The target was a DUF1934 domain-containing protein from Eubacteriales.

Target sequence: MPGERPALIQVVSLQRDGRQEETALRRTYSGALRSLPQGPALAYTETDEQGADTRVLLAAEAEGIRLRREGLCSTDLLLAPGQERASAYETPYGAMELTVRTHEAVWLADGQSARVRLRYDVYVAGELLSQNEIRVACRAKP

Starting nanobody, numbered sequentially along the chain: EVQLVESGGGVVQPGGSLRLSCVASRIIRRLEMVAWYRQTPGNQRDWLATIFHDDRTKYADSVKGRFTVSRDNAKNTVYLQMNSLRPEDTALYYCRDMLRQYWGQGTLVTVSS

Predicted structure:
């Protein structure tokens, strides 16, 4: 199936919440490596302790990397290096504006694998919410 | 460890009032978006109210006019003022940090004579 292939996706995320306290999370997902019209993408689902799913899409685009999360709370961030962009944090109870400042968004791929590195800061109403680093290693399953 | 702590629950007669508090731990610098929920045994958690960073508020129809959410940024605390309480308001009440996705442990409210 040239447009979508099963993949193992390893995600390491580091987050600091403005108090310099760092949280590190390492997870492996069974997801997919996709070919979209605008470029390669990878997708996986996160499931929380209550059983709620959040679908995650990372997609390479001309200006940067799109990080989309769809669940009870949803975001659609275009992480474009050197740019500051507004985006909505959507919930069933209302939306709030996030401002995202992207330092690094790199997608390195061959036909069998991808490595993604993201560094970005998130602000709410001019104040830092989090500093984020995400590293992804994705390998298509045979 | 525990990032949010609810308090203020108790037993109250119908028509009475209670104020619940949701206090953030020191690892949460600011509560940008907090929601209150309640849960009865065997049911999912029901959304009640949300307060945003700019103090806008939103309420479920079932509690609009009776419940008020507010915050005190100096204490990193969000409150739920509950007035005109009814027996059907009996539940375990939770606060949730909607951005960081933390839940509190809950505080029990019982409305009975």
């Amino acid at each position: 199936m040239p447009g979508e292939r099963p993949a193992l996706i390893q995600v390491v995320s580091l987050q600091r919440d403005g108090r310099q306290e760092e949280t590190a999370l390492r997870r492996t997902y069974s997801g997919a490596l996709r070919s979209l019209p605008q470029g390669p993408a990878l997708a996986y689902t996160e499931t929380d302790e209550q059983g709620a799913d959040t679908r995650v899409l990372l997609a390479a685009e001309a200006e940067g990397i799109r990080l989309r999360r769809e669940g009870l709370c949803s975001t659609d961030l275009l992480l474009a290096p050197g740019q500051e962009r507004a985006s909505a944090y959507e919930t069933p109870y209302g939306a709030m504006e996030l401002t995202v400042r992207t330092h690094e968004a790199v997608w390195l791929a061959d036909g069998q694998s991808a490595r993604v590195r993201l560094r970005y800061d998130v602000y709410v109403a001019g104040e830092l919410l989090s500093q984020n680093e995400i590293r992804v290693a994705c390998r298509a399953k045979p | 460890e525990v990032q949010l702590v609810e308090s203020g629950g108790g037993v109250v007669q119908p028509g009475g009032s209670l104020r619940l508090s949701c206090v953030a731990s020191r690892i949460i610098r600011r509560l940008e978006m907090v929601a209150w929920y309640r849960q009865t045994p065997g049911n999912q958690r029901d959304w009640l109210a949300t307060i945003f960073h700019d103090d806008r508020t939103k309420y479920a129809d079932s509690v609009k006019g009776r419940f008020t959410v507010s915050r005190d940024n100096a204490k990193n605390t969000v409150y739920l003022q509950m007035n005109s309480l009814r027996p059907e308001d009996t539940a375990l009440y939770y606060c949730r940090d909607m951005l960081r996705q933390y839940w509190g442990q809950g505080t029990l409210v019982t409305v009975s004579s």

All structures and outcomes described here were predicted by computation, and none was measured in an experiment.

## Trial 1: F52V

Phe52, in the binder's CDR2, rested against target Gly94. With F52V the design was superior by the score and became the baseline. Val52 lay against target Met96, as did binder Glu32, and binder Met33 moved from target Thr91 to Gly94 and Ala95. Binder Ile27 lost target Glu21, and binder Tyr37 lost a hydrogen bond to target Tyr93. The smaller side chain may have let neighboring loops settle differently.

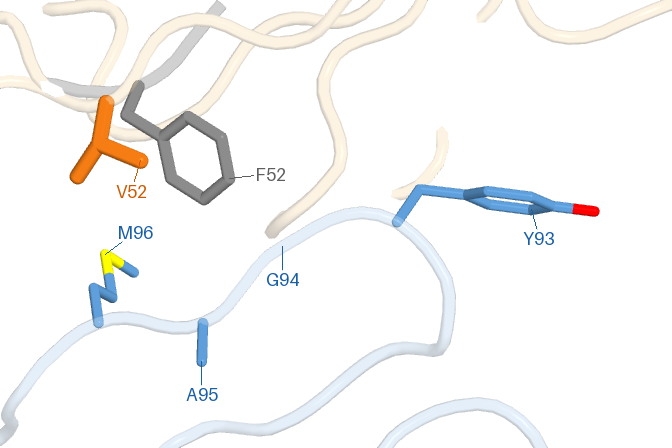
F52V beside target Tyr93 to Met96, with the old side chain in gray, the new one in orange and target residues in blue. The close-ups each come from a single predicted structure, whose polar contacts are dashed; a bond that most other predictions lack is treated as absent in the text.

## Trial 2: E32W

E32W replaced a CDR1 glutamate that touched target Met96 and Val124. The score was essentially unchanged, and the baseline stood. Tryptophan kept both contacts and reached target Glu127, but the added surface brought no evident benefit in this design.

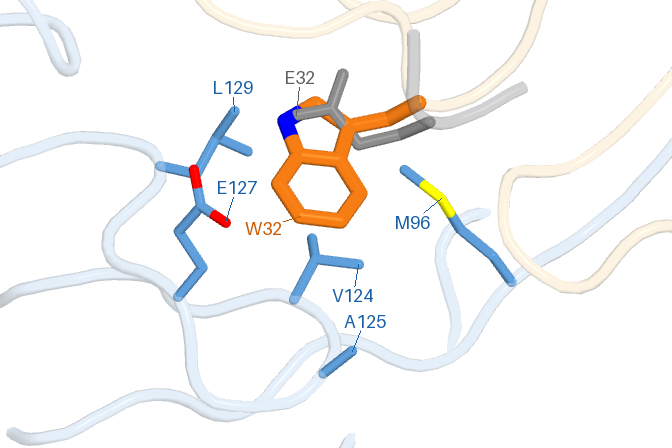
E32W with target Met96, Val124, Glu127 and Leu129.

## Trial 3: I27Y and R100I

I27Y altered a CDR1 residue with a backbone hydrogen bond to target Arg19, and R100I a CDR3 residue that grazed target Leu129. The pair was inferior by the score and was dropped. Neither new residue contacted the target consistently, and binder Arg29 lost target Gly18. These losses may explain the decline, although neither substitution was isolated.

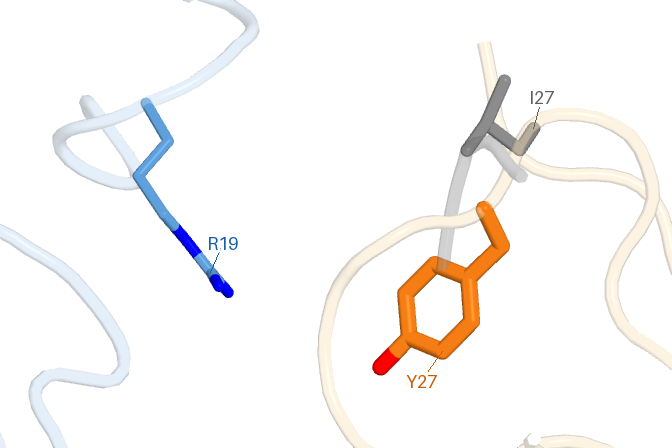
I27Y and target Arg19.

## Trial 4: T50I and V52F

In CDR2, Thr50 touched target Tyr93 and hydrogen-bonded to its backbone, while Val52 met target Met96. Combining T50I with the reversion V52F gave a design superior by the score, which became the baseline. Ile50 lay against Tyr93 without the hydrogen bond, and Phe52 returned to target Gly94. Since only T50I now distinguished the binder from the start, it accounted for the gain over that design, plausibly because a nonpolar side chain suited the tyrosine ring.

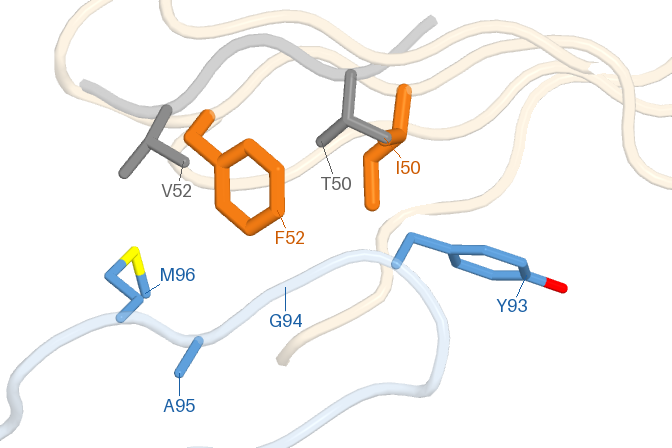
T50I and V52F beside target Tyr93 to Met96.

## Trial 5: R26K and K58R

R26K and K58R exchanged basic residues. Arg26 in CDR1 had made a backbone hydrogen bond to target Arg19, and Lys58 in CDR2 had touched target Tyr93 and bonded to its backbone. The variant scored level with the baseline and was not kept. Lys26 only brushed Arg19, whereas Arg58 added a bond to the backbone of target Pro92, so loss and gain may have cancelled.

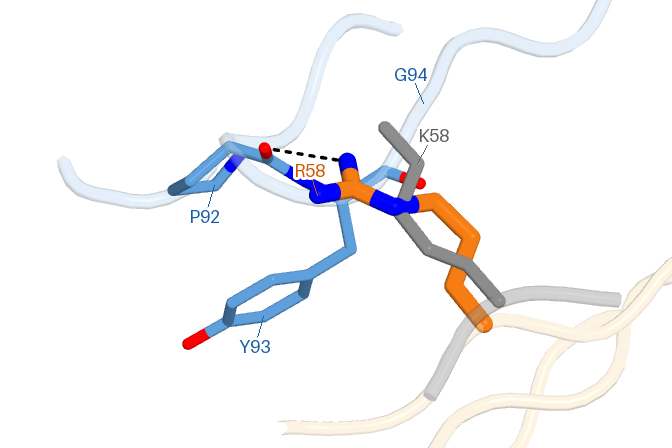
K58R with target Pro92, Tyr93 and Gly94.

## Trial 6: F52Y and R100K

F52Y added a hydroxyl to the binder ring facing target Gly94, and R100K changed the CDR3 residue skimming target Leu129. By the score, the result was far inferior, and it was discarded. Tyr52 hydrogen-bonded to the target backbone at Tyr93 and Gly94, and Lys100 touched target Gln15 and Leu129. Binder Arg96 gained a salt bridge to target Asp48, while binder Arg26 lost its bond to target Arg19. These mostly added contacts did not explain the decline, though stripping water from a hydroxyl can cost more than its new bonds repay.

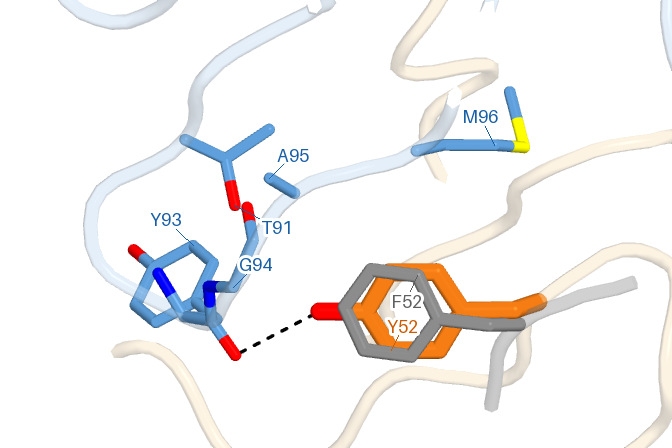
F52Y near target Thr91, Tyr93 and Gly94.

## Trial 7: I50V and R96K

I50V shortened the CDR2 side chain against target Tyr93, and R96K replaced a CDR3 residue in marginal contact with target Leu72. The score hardly moved, leaving the baseline in place. Val50 still met Tyr93, although binder Met33 lost target Tyr89. A smaller branched hydrophobic residue therefore seemed adequate at position 50.

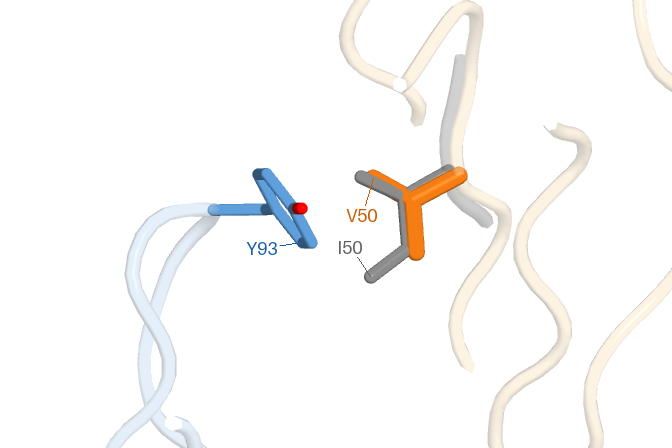
I50V and target Tyr93.

## Trial 8: I27V and R30S

I27V and R30S both fell in CDR1, where Ile27 touched target Glu21 and Arg30 held target Glu127 through a salt bridge and a hydrogen bond to its backbone. This variant was inferior by the score and was set aside. Val27 only grazed target Asp17, and Ser30 had no lasting contact. Losing the charge pair was a likely cause, but I27V may have contributed.

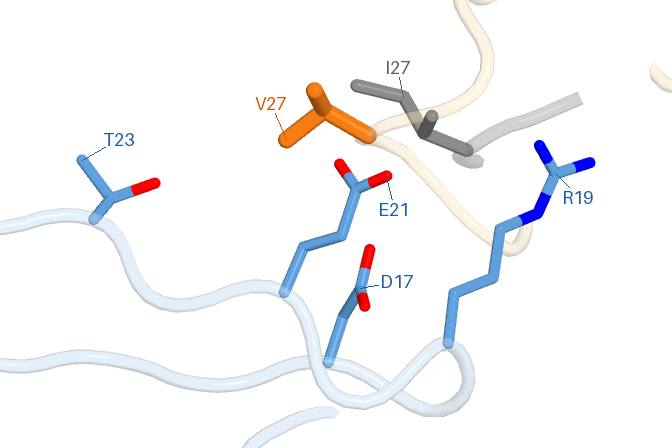
I27V with target Asp17, Arg19, Glu21 and Thr23.

## Trial 9: R30Q and L99H

R30Q removed the binder charge paired with target Glu127, while L99H replaced a CDR3 leucine nestled among target Tyr89, Met96 and Leu129. The design proved far inferior by the score and was rejected. It could not be placed reliably on the target, so its contacts were unknown. Both the missing charge and a polar ring in a hydrophobic site were plausible causes.

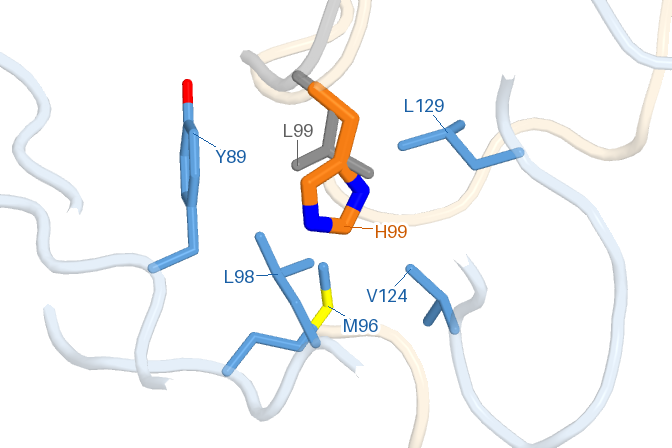
L99H overlaid on the earlier design's pose, with target Tyr89, Met96 and Leu129.

## Trial 10: L99N

L99N changed only the binder leucine contacting target Tyr89, Met96 and Leu129. Far inferior by the score, it was also rejected. Again no dependable binding pose emerged, now through a single substitution. Asparagine is close to leucine in size but polar, which suggested that this site needed a hydrophobic anchor.

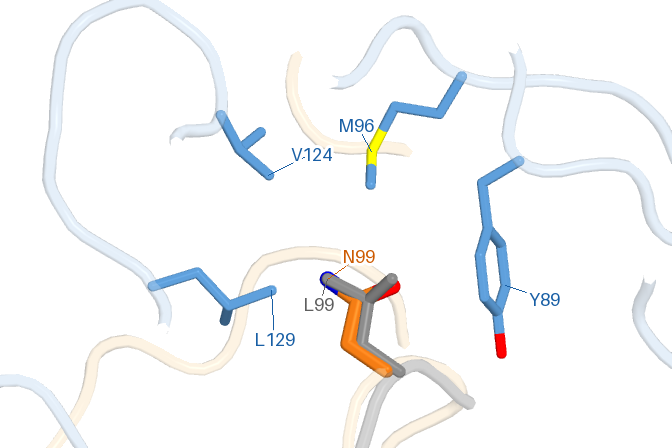
L99N overlaid on the earlier design's pose, with target Tyr89, Met96, Val124 and Leu129.

## Trial 11: R26G

R26G removed the side chain of the CDR1 residue that made a backbone hydrogen bond to target Arg19. The two designs were comparable by the score, and the baseline remained. Gly26 made no persistent contact, and binder Arg29 approached the similarly charged Arg19. The bond at position 26 thus appeared dispensable.

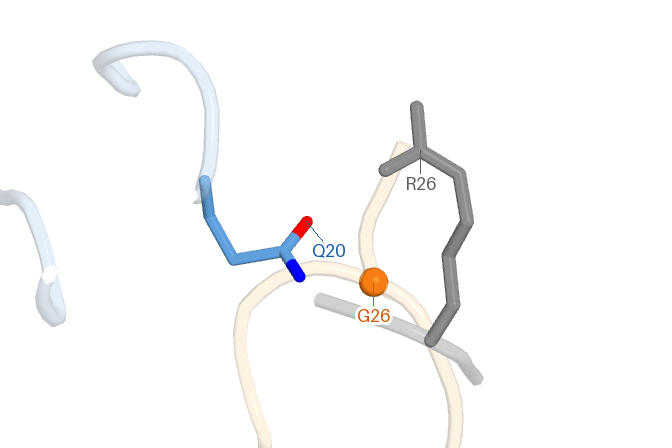
R26G near target Gln20, with the old binder overlaid on the new pose.

## Trial 12: E32F and M98E

E32F replaced the CDR1 glutamate against target Met96 and Val124. M98E replaced a CDR3 methionine that touched target Tyr93 and made a backbone hydrogen bond to target Tyr89. Together they were inferior by the score, and neither was retained. Phe32 met target Val124, Glu127 and Leu129, while Glu98 kept the bond but lost Tyr93. Because an aromatic residue had been tolerated at position 32, the charge at 98 was the likelier liability.

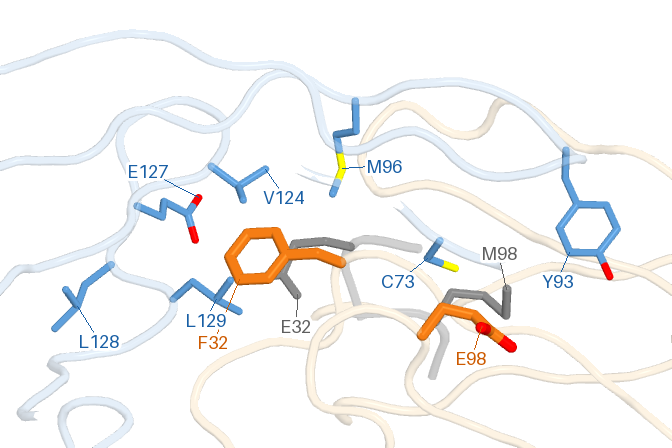
E32F and M98E with target Tyr93, Met96, Val124, Glu127 and Leu129.

## Trial 13: R56T

Arg56 in CDR2 hydrogen-bonded to the backbone of target Ala95. R56T made no appreciable difference to the score and was not adopted. The shorter threonine had no stable contact with the target, implying that this bond contributed little.

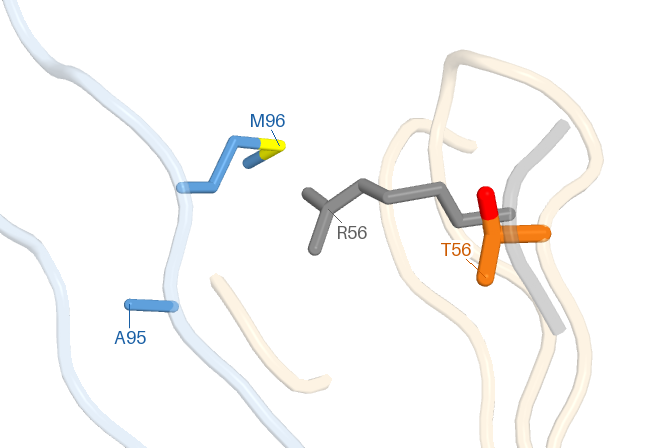
R56T with target Ala95 and Met96.

## Trial 14: I27Q and F52Y

I27Q and F52Y added polar groups where the binder touched target Glu21 and Gly94, respectively. The score placed this variant as far inferior, so the baseline was kept. Gln27 hydrogen-bonded to Glu21 and Tyr52 to the backbone of target Tyr93, while binder Arg56 lost its bond to target Ala95. Both Tyr52 variants had now fared very poorly, suggesting that the hydroxyl fitted badly here, although it was never tested alone.

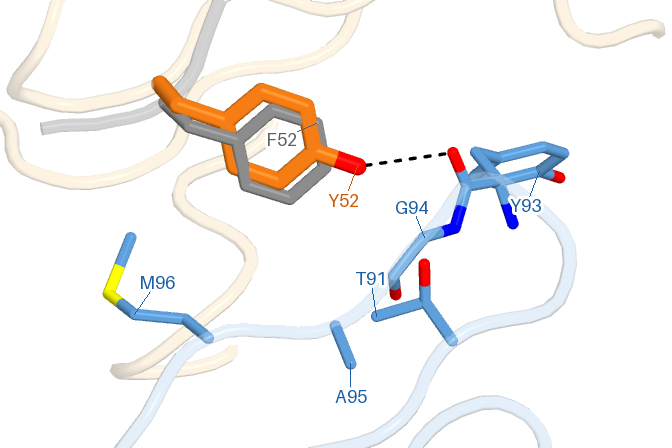
F52Y beside target Tyr93, Gly94 and Ala95.

## Trial 15: E32W and L99I

E32W again replaced the CDR1 glutamate against target Met96 and Val124, now with L99I at the CDR3 leucine among target Tyr89, Met96 and Leu129. The combination was superior by the score and was carried forward. Trp32 covered target Val124, Glu127 and Leu129. Ile99 lost Met96, kept its other two contacts and added a backbone hydrogen bond to Tyr89, while binder Met98 reached target Leu72. As E32W alone had been neutral on an earlier baseline, the gain probably came from isoleucine's shape or from the two residues fitting together.

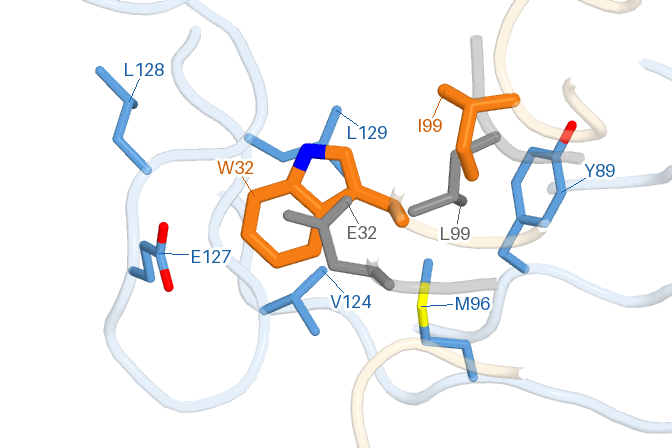
E32W and L99I with target Tyr89, Met96, Val124, Glu127 and Leu129.

## Trial 16: I28T and I50L

I28T changed a CDR1 residue with no regular target contact, and I50L the CDR2 residue against target Tyr93. The variant, inferior by the score, was dropped. Leu50 still touched Tyr93 and Thr28 met target Arg19, but binder Arg29 lost target Asp17 and a hydrogen bond to the backbone of target Leu128. Either a shift in CDR1 or the altered branching at position 50 could have been responsible.

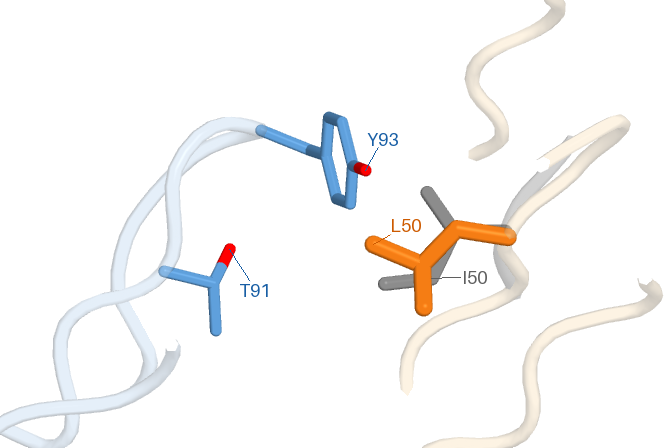
I50L with target Thr91 and Tyr93.

## Trial 17: M33I and Q101Y

M33I replaced a CDR1 methionine against target Tyr89, Thr91 and Met96, and Q101Y a CDR3 glutamine that brushed target Cys73 and Tyr89. By the score this design was superior, and it became the baseline. Ile33 kept Tyr89 and Met96, while Tyr101 lay against target Leu72 and Cys73 and hydrogen-bonded to the latter's backbone. Binder Trp32 gained target Met96 and binder Phe52 gained target Tyr93, though binder Ile99 lost its hydrogen bond. The tyrosine may have usefully extended the interface, but the two substitutions were not separated.

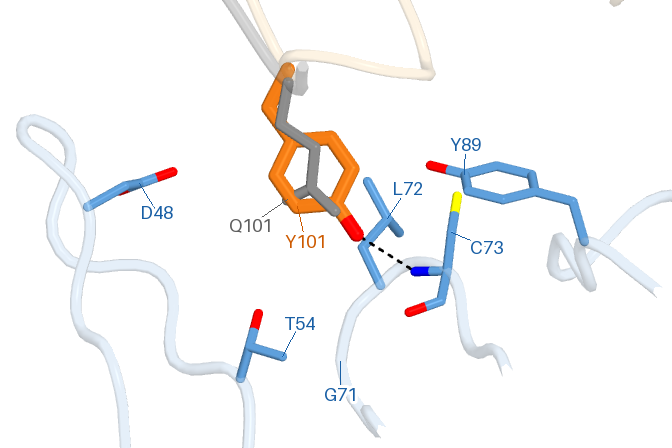
Q101Y with target Leu72, Cys73 and Tyr89.

## The final design and the target's preferences

The best design carried E32W, M33I, T50I, L99I and Q101Y. It was far superior to the start by the score, and its interface was predicted with confidence.

Final sequence: EVQLVESGGGVVQPGGSLRLSCVASRIIRRLWIVAWYRQTPGNQRDWLAIIFHDDRTKYADSVKGRFTVSRDNAKNTVYLQMNSLRPEDTALYYCRDMIRYYWGQGTLVTVSS

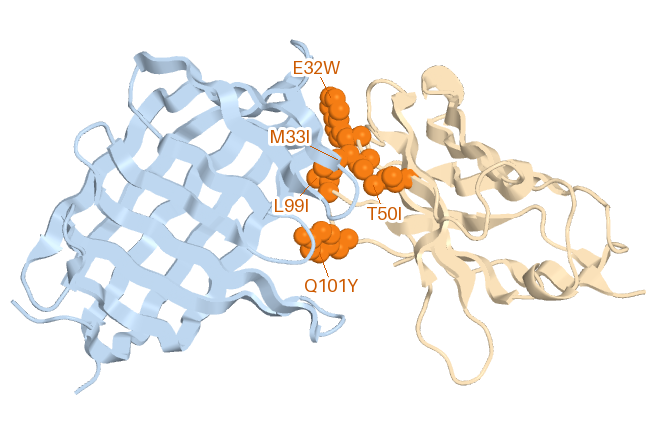
The final complex, with the target in pale blue, the binder in pale orange and side chains that differ from the start as orange spheres.

The predictions favored a largely hydrophobic binder face over target Tyr89, Tyr93, Met96, Val124 and Leu129. On the binder, this meant aliphatic residues at 33 and 99, isoleucine or valine at 50, methionine at 98 and a nonpolar residue at 52, with Trp32 and framework Trp47 supplying aromatic surface. Around that core, the favored design paired binder Arg30 with target Glu127 and laid binder Tyr101 over target Leu72 and Cys73. Binder positions 26 and 56 tolerated the loss of their hydrogen bonds.

The predictions weighed most clearly against a polar residue at binder position 99. On the evidence of paired substitutions only, they also disfavored tyrosine at 52, glutamate at 98 and the replacement of Ile27 or Arg30. Overall, well-fitted nonpolar side chains were a better guide to predicted binding than additional hydrogen bonds.